# Sixteen Substitutions at an Antibody Interface with a DUF3303 Protein

The target is a DUF3303 domain-containing protein from Alphaproteobacteria, and the binder is an antibody Fv with a heavy and a light chain.

Target sequence: MLYHLKYVLYDDKKLAAQEYYKNMTQEERDGEFPEGVTKIARVHNSASGYGYVIVDAESHEKLHGFMMSWAPMCTFPQVEAMIDDEGLLKVI

Starting design, heavy then light: VH: EVQLVQSGAEVKKPGESLKISCKGSGYNFGGYFLGWVRQMPGKGLEWMGIIHTFFDDPRYSPSFQGQVTISADKSISTAYLQWSSLKASDTAMYYCARVNPFKGAWALDIWGQGTMVTVSS VL: DIQMTQSPSTLSASVGDRVTITCRASQSVTDYFAWYQQRPGKAPKLLIYKVSSLESGVPSRFSGSGSGTEFTLTISSLQPDDFATYYCQHFDVDTFKATFGQGTKVEIK

Here is the predicted structure of the unmutated complex.
């Protein structure tokens, strides 16, 4: 299932969150998305402290586990279920 | 080697304060959560709370809210558990454990050796 | 609150026996579910995470299964090192709370 997420860093956490991500090892970055959640795309507006993520998550519970791993530094004000072109053709 | 090393055993009297430590090495300490688990003599495992070690953001089990303070100092890769006023019922083994929300599926994948705290009147 | 109840509380077995430990949750839980081994005088050690995934370095004689309210740990052929206490545990990501079962002590017969 495809999801479009907006993350927004807390006002006082932007620099700390950037440092946190910079300090991740390659192994930790490779494992950032847990089993059952695949990154399709992620883009950041680092100046404004927000960004967008498109993921393929196998369940709502897996998606939520991913979001909660980041809960100390951000909120997710947008969590939207999406379909791709193939999925669209199946329902129209 | 990835490990958590806890401070040594403590013998205390009721009403005294105590701060015990858990130091991580061999991994990015600030990249993970760290949990505290109590084991009273001859009893099972009890969840006390968790902290995100980078953001120093503790969350407590309801039974321990207001009873203990959990904190972290990522600059020295160390987490702490502290009491302002110990009770005899605080006599237990205390474990720290790394909580891995990534490939570990929120499991406690690395454990400290434990700190025995004895509180006797 | 979710409660985790293990059965049996104590079990006696011989080397080579097949051992099954059951953990029952008071309500349905997710697959953020793990099993730990604690040898006498030692810290707990992760055996199984995500219901059925073996932690690195854990022998293949250990296996986990289940979903919803009922989970099992199986030791296919008990070895001398397996005499220990075993704990099930679920992690609730919404509340950042782990809940442990009361433990199952596996003793030599």
């Amino acid at each position: 299932m495809l999801y479009h997420l907006k993350y927004v860093l807390y006002d006082d956490k932007k620099l700390a969150a950037q440092e946190y991500y910079k300090n991740m090892t390659q192994e930790e970055r490779d494992g950032e998305f847990p089993e059952g959640v695949t990154k399709i795309a992620r883009v950041h507006n680092s100046a404004s402290g927000y960004g967008y993520v498109i993921v393929d998550a196998e369940s709502h519970e897996k998606l939520h586990g991913f979001m909660m791993s980041w809960a100390p530094m951000c909120t997710f004000p947008q969590v939207e279920a999406m379909i791709d072109d193939e999925g669209l053709l199946k329902v129209i | 080697e990835v490990q958590l090393v806890q401070s040594g055993a403590e013998v205390k009297k009721p009403g005294e304060s105590l701060k015990i430590s858990c130091k991580g090495s061999g991994y990015n300490f600030g990249g993970y959560f760290l949990g505290w688990v109590r084991q009273m003599p001859g009893k099972g495992l009890e969840w006390m709370g968790i902290i995100h070690t980078f953001f120093d953001d503790p969350r407590y089990s309801p039974s321990f809210q207001g009873q203990v303070t959990i904190s972290a100092d990522k600059s020295i890769s160390t987490a702490y558990l502290q009491w302002s006023s110990l009770k005899a019922s605080d006599t237990a083994m205390y474990y720290c454990a790394r909580v891995n929300p990534f490939k570990g599926a929120w499991a406690l994948d690395i454990w400290g050796q434990g700190t025995m705290v004895t509180v006797s009147s | 609150d979710i409660q985790m109840t293990q059965s049996p509380s104590t079990l006696s077995a011989s080397v080579g026996d097949r051992v099954t430990i059951t953990c029952r949750a008071s309500q349905s839980v997710t697959d953020y579910f793990a099993w730990y081994q604690q040898r006498p005088g030692k810290a707990p050690k992760l055996l199984i995470y995500k219901v059925s995934s073996l932690e690195s370095g854990v022998p293949s004689r250990f296996s986990g299964s289940g979903s919803g309210t009922e989970f099992t740990l199986t030791i296919s052929s008990l070895q001398p090192d397996d005499f220990a206490t075993y704990y099930c545990q679920h992690f609730d990501v919404d509340t950042f709370k782990a809940t442990f079962g009361q433990g199952t002590k596996v003793e030599i017969k």

The structures and binding effects described here all come from computation; none was measured. Residues are counted sequentially along each chain.

## Light Y32->P

Can proline stand in for the tyrosine at light Y32, in CDR-L1? Light Y32->P is computed to be unfavorable, so the starting design remains the running best. The tyrosine's side chain hydrogen-bonds to the backbone of target E61 and rests against target G65. With proline, the model finds no placement it can trust, so there are no new contacts to read. A likely reason is that proline's side chain has no polar group to replace the tyrosine's hydrogen bond.

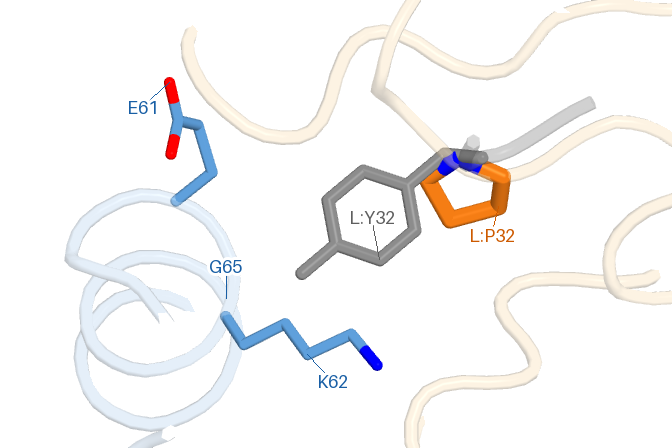
Light Y32->P, with the old side chain in gray, the new one in orange and target residues E61, K62 and G65 in blue. Each close-up shows one of several predicted models, with close polar atoms joined by dashes; the text goes by what most predictions agree on, which may be fewer bonds.

## Heavy G31->D

What does a charged side chain do at heavy G31, in CDR-H1? Heavy G31->D is expected to hurt binding badly, and it is not kept. The glycine's backbone hydrogen-bonds to target Y20. The aspartate variant has no dependable modelled pose, so the fate of that bond is unclear. Space is a plausible cause: glycine has no side chain, and aspartate needs room for one.

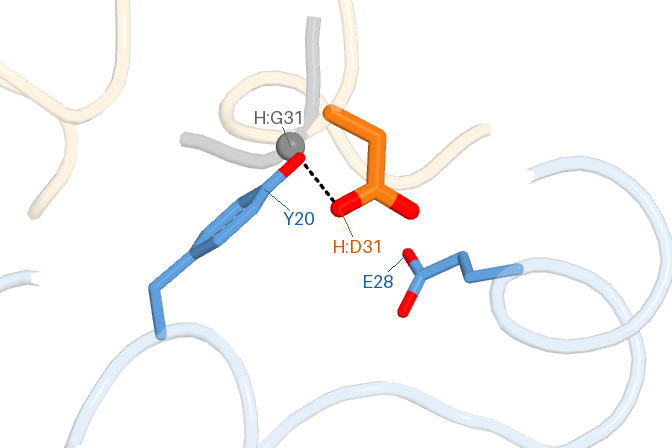
Heavy G31->D, shown near target residues Y20 and E28.

## Heavy F33->S

How much does the aromatic ring matter at heavy F33, in CDR-H1? Heavy F33->S is computed to be strongly unfavorable, and the running best stands. The phenylalanine lies against target P72, a nonpolar partner for a nonpolar ring. For the serine variant, the computed pose is too uncertain to interpret. Serine is small and polar, so it probably cannot cover the proline as phenylalanine does.

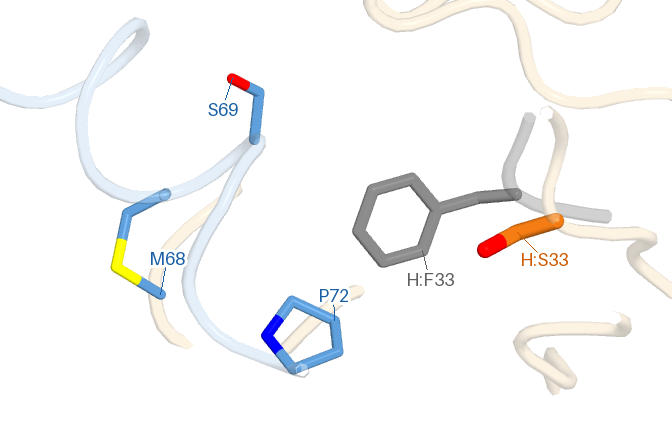
Heavy F33->S, shown with target residues M68, S69 and P72.

## Heavy F55->Y

Does adding a single hydroxyl group change anything at heavy F55, in CDR-H2? Heavy F55->Y is expected to be very harmful to binding, so phenylalanine stays. This residue touches more of the target than most: K13, A16, A17, Y20, P72 and M73. The tyrosine variant yields no reliable placement. Since the ring itself is retained, the added polar group may be what suits these mostly nonpolar surroundings poorly.

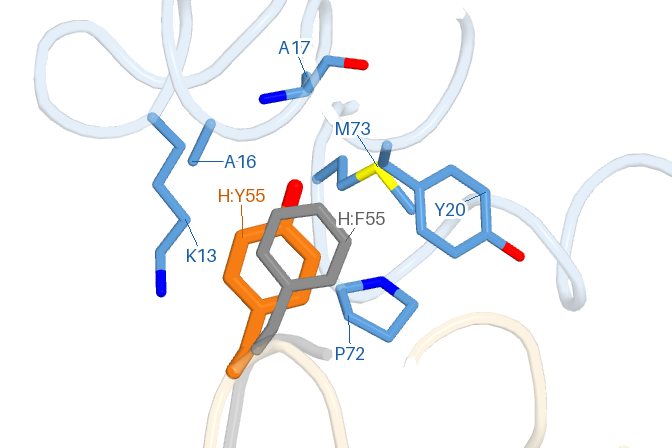
Heavy F55->Y, shown with target residues K13, A16, A17, Y20, P72 and M73.

## Heavy F55->M

What if the same position takes a side chain that is nonpolar but has no ring? Heavy F55->M is computed to be favorable, and it is carried forward into the running best. Methionine keeps the contacts with target K13, A16, P72 and M73 while giving up those with A17 and Y20. Nearby, heavy H52 gains contact with target M73. The gain may come from methionine's flexible, nonpolar chain, which suits the alanine, proline and methionine around it.

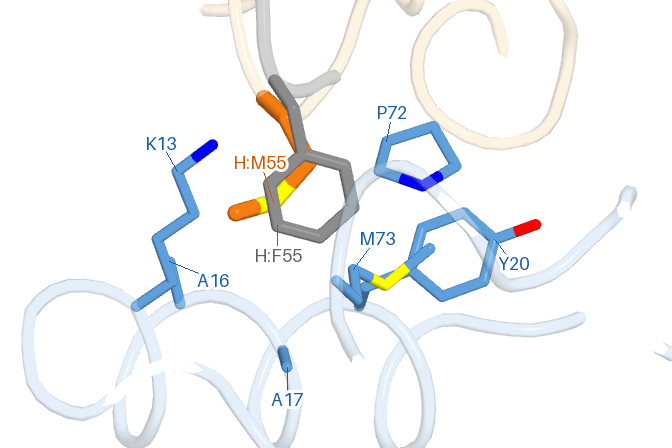
Heavy F55->M, shown with target residues K13, A16, A17, Y20, P72 and M73.

## Heavy F102->Y

Would a hydroxyl group be useful at heavy F102, in CDR-H3? Heavy F102->Y is computed to be roughly neutral, so the running best does not change. Phenylalanine touches target E28 and G31. Tyrosine touches both, adds M24 and E32, and forms a hydrogen bond with target Y20, while heavy K103 gains contact with target G31. These contacts look richer, yet no predicted benefit follows, and they do not explain why.

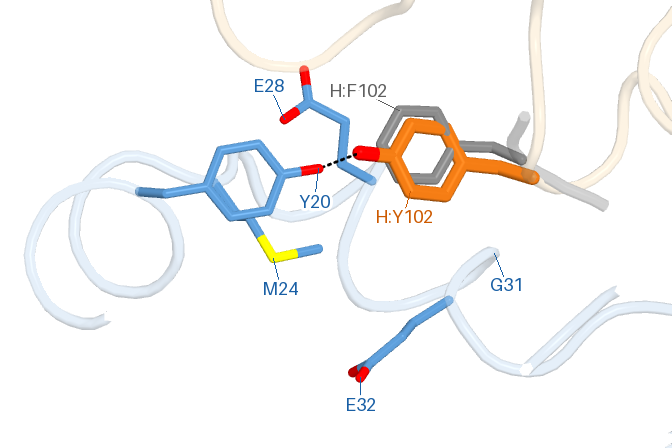
Heavy F102->Y, shown with target residues Y20, M24, E28, G31 and E32.

## Heavy G30->Y

Can a large aromatic residue find something to hold at heavy G30, in CDR-H1? Heavy G30->Y is expected to hurt, and glycine is retained. The glycine only grazes target Y20. Tyrosine, despite its size, also makes just marginal contact, with target Y20 and M73. The contacts show little gained but do not account for the predicted loss.

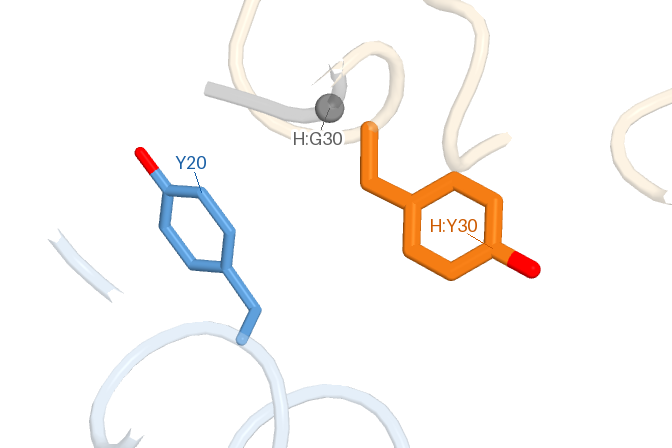
Heavy G30->Y, shown near target residue Y20.

## Heavy Y32->I

Is an aliphatic side chain enough at heavy Y32, in CDR-H1? Heavy Y32->I is computed to be unfavorable, leaving the running best as it was. The tyrosine rests against target E28. Isoleucine loses that contact and comes only marginally near target Y20. On the light chain, K50 now touches target E35 but also sits close to target K62, which carries the same charge. The smaller isoleucine probably cannot replace what the tyrosine does at E28.

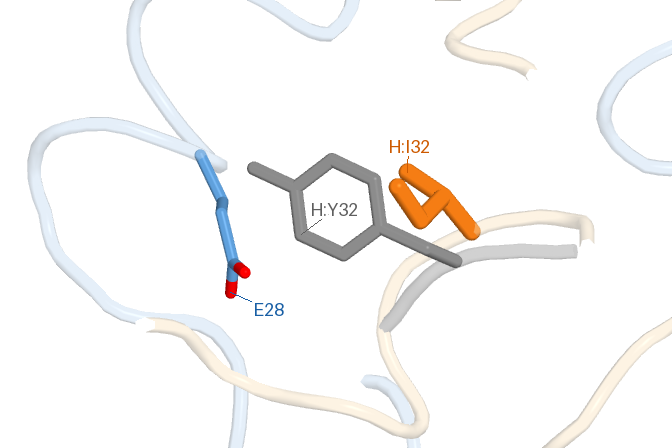
Heavy Y32->I, shown with target residue E28.

## Heavy G31->N

Does an uncharged polar side chain fare differently at heavy G31? Heavy G31->N is expected to hurt binding severely, and it is dropped. The backbone hydrogen bond to target Y20 disappears, though the asparagine side chain does touch Y20. Heavy Y32 gains a hydrogen bond to target E28, and heavy F102 reaches target M24. Against that, heavy N28 loses contact with target E28, heavy H52 with M73 and heavy D57 with P72. The extra bulk at G31 may be disturbing its neighbors.

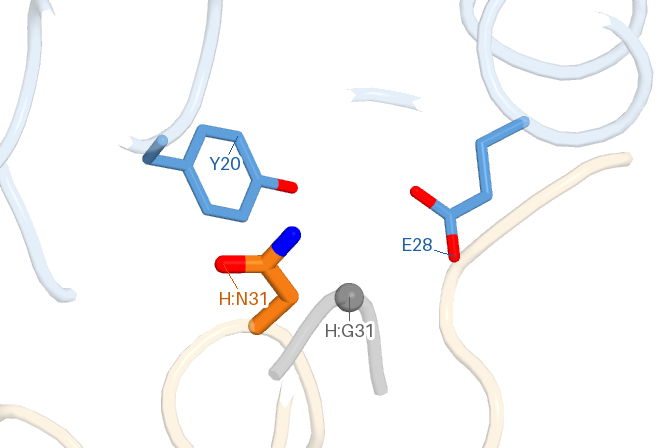
Heavy G31->N, shown with target residues Y20 and E28.

## Heavy G30->T

How does a modest side chain do at heavy G30? Heavy G30->T is computed to be unfavorable, so glycine stays in the running best. Threonine, like glycine, makes only slight contact with target Y20. The changes lie around it: heavy G31 loses its backbone hydrogen bond to target Y20, and heavy Y32 loses contact with target E28. Light K50 touches target E35 but nears the like-charged K62. Even a small side chain here may unsettle the loop.

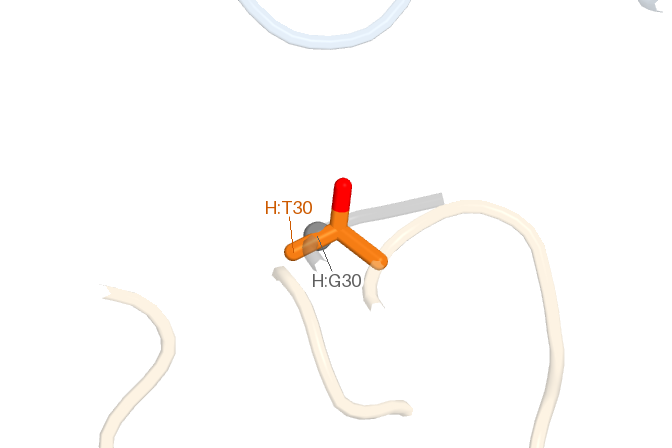
Heavy G30->T, with no target residue close enough to be drawn.

## Heavy F54->I

Can a branched aliphatic residue replace heavy F54, in CDR-H2? Heavy F54->I is expected to be highly damaging, and phenylalanine remains. The ring covers target A16, E19 and Y20. With isoleucine, the modelling gives no pose firm enough to compare. Isoleucine is nonpolar too, so the loss of size and of the aromatic ring is the likelier problem.

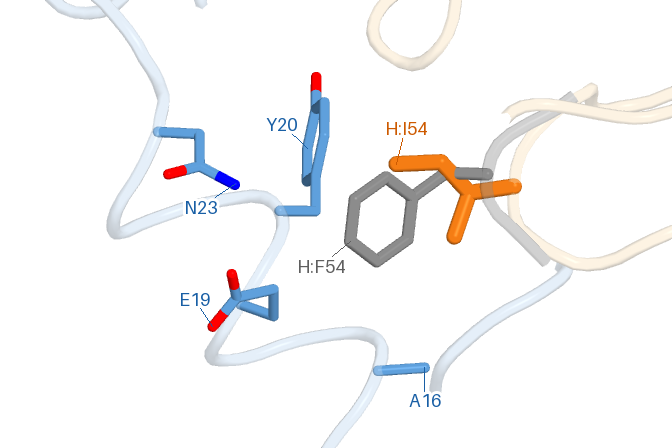
Heavy F54->I, shown with target residues A16, E19, Y20 and N23.

## Heavy F102->L

What happens when heavy F102 gives up its ring for a smaller nonpolar side chain? Heavy F102->L is computed to be favorable, and it joins F55->M in the running best. Leucine keeps contact with target E28 and G31 and adds E27. The backbone hydrogen bond from heavy G31 to target Y20 is lost, so the change has a visible cost. Leucine's smaller size may simply fit this spot better.

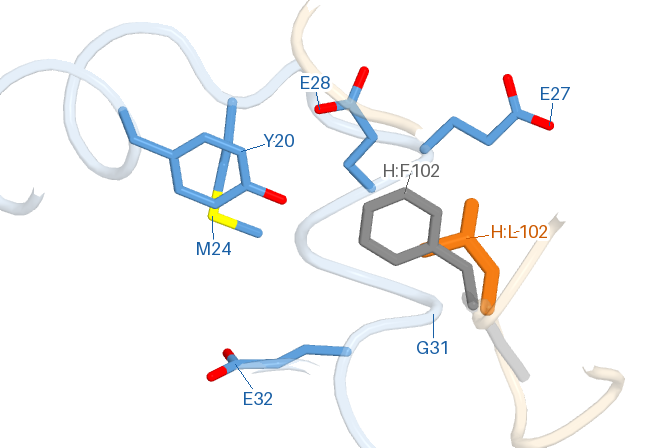
Heavy F102->L, shown with target residues Y20, M24, E27, E28, G31 and E32.

## Heavy P101->H

Could histidine do more than proline at heavy P101, in CDR-H3? Heavy P101->H is expected to help, and it is carried forward. Proline comes only marginally near target S69, whereas histidine makes full contact with it. Heavy F54 also gains contact with target A16, while light F96 loses contact with A71. Histidine's larger, polar side chain is a reasonable match for a serine, though no hydrogen bond is modelled between them.

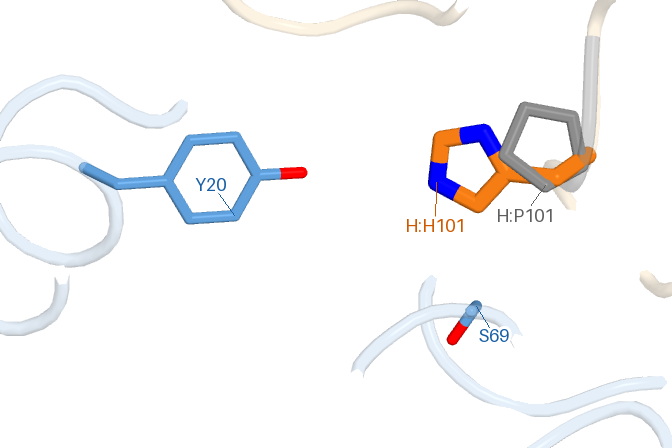
Heavy P101->H, shown with target residues Y20 and S69.

## Light T30->N

Does a longer polar side chain pay off at light T30, in CDR-L1? Light T30->N is computed to make almost no difference, so threonine stays. Threonine has only a slight contact with target E61. Asparagine touches E61 more fully and hydrogen-bonds to it. Nothing in the contacts explains why this adds no predicted benefit.

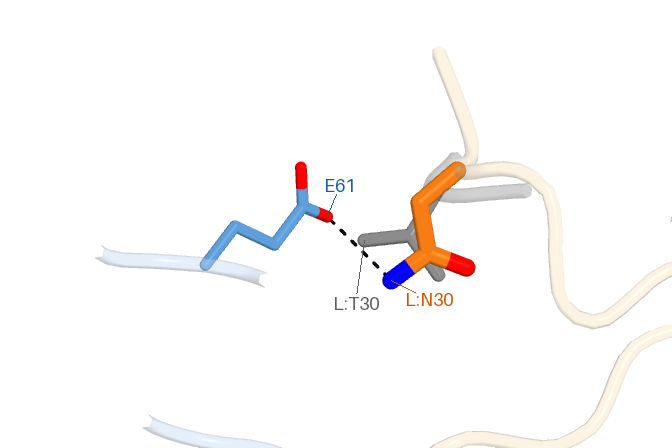
Light T30->N, shown with target residue E61.

## Heavy F54->L

Is leucine a better aliphatic choice at heavy F54? Heavy F54->L is expected to hurt, and phenylalanine is kept. Leucine still touches target Y20 but loses A16 and E19. Nearby, heavy N28 loses contact with target T25, and heavy D57 with P72. Leucine is probably too small to cover what the phenylalanine ring covers.

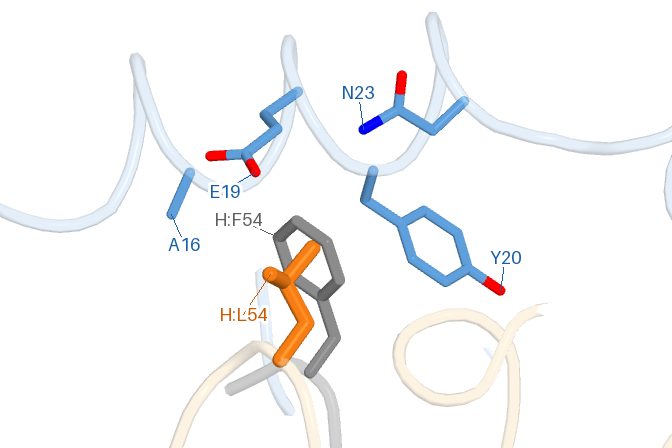
Heavy F54->L, shown with target residues A16, E19, Y20 and N23.

## Heavy G31->V

What does a nonpolar side chain do at heavy G31? Heavy G31->V is computed to be unfavorable, so the running best stands. In that design, the glycine only skims target Y20 and E28. Valine touches M24 and E28, and its backbone hydrogen-bonds to Y20. However, heavy N28 loses contact with target T25 and E28, and heavy L102 with E27. As with aspartate and asparagine, added bulk is the likely difficulty.

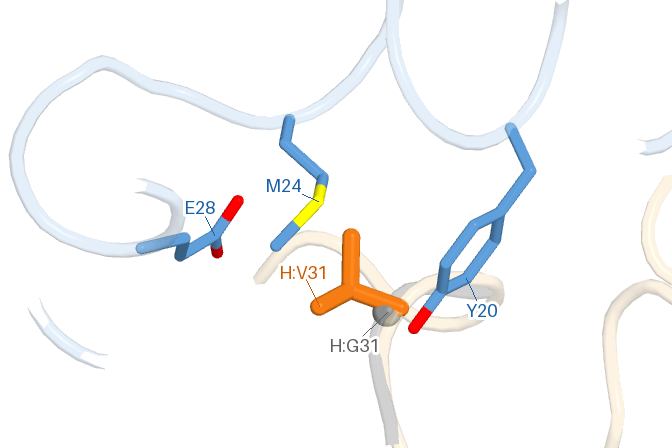
Heavy G31->V, shown with target residues Y20, M24 and E28.

## The final design

The best design overall carries heavy F55->M/P101->H/F102->L, with the light chain unchanged. It is computed to be far more favorable than the starting design, and its modelled interface is a confident one.

Final design, heavy then light: VH: EVQLVQSGAEVKKPGESLKISCKGSGYNFGGYFLGWVRQMPGKGLEWMGIIHTFMDDPRYSPSFQGQVTISADKSISTAYLQWSSLKASDTAMYYCARVNHLKGAWALDIWGQGTMVTVSS VL: DIQMTQSPSTLSASVGDRVTITCRASQSVTDYFAWYQQRPGKAPKLLIYKVSSLESGVPSRFSGSGSGTEFTLTISSLQPDDFATYYCQHFDVDTFKATFGQGTKVEIK

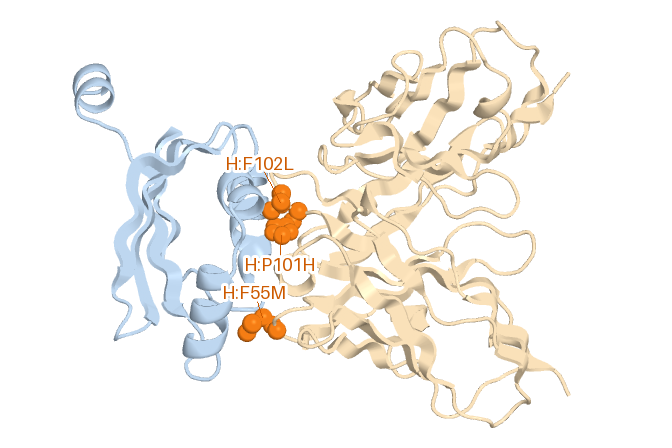
The whole final complex, with the target in pale blue, the binder in pale orange and the substituted side chains as orange spheres.

## What this target wants from a binder

The predictions favor a heavy chain that covers the target's A16, Y20, P72 and M73 with nonpolar side chains. Heavy 54 should stay phenylalanine, since both smaller aliphatic residues are expected to hurt. Heavy 55 favors flexible, nonpolar methionine, while tyrosine is predicted to be very poor there. Heavy F33, against P72, should not become serine.

Heavy 30 and 31 are best left as glycine: every side chain tried at either is computed to be unfavorable, whether charged, polar or nonpolar. Heavy Y32, beside target E28, is preferred to isoleucine.

In CDR-H3, the predictions favor histidine at 101, near target S69, and leucine at 102, near E27, E28 and G31. Tyrosine at 102 made more contacts without a predicted gain, as did asparagine at light 30, so a new hydrogen bond alone is no guarantee.

On the light chain, Y32 should not become proline. Light K50, which forms a salt bridge with target E35, and light D94, which hydrogen-bonds to target H64, look worth keeping, but neither was varied, so their importance is only inferred.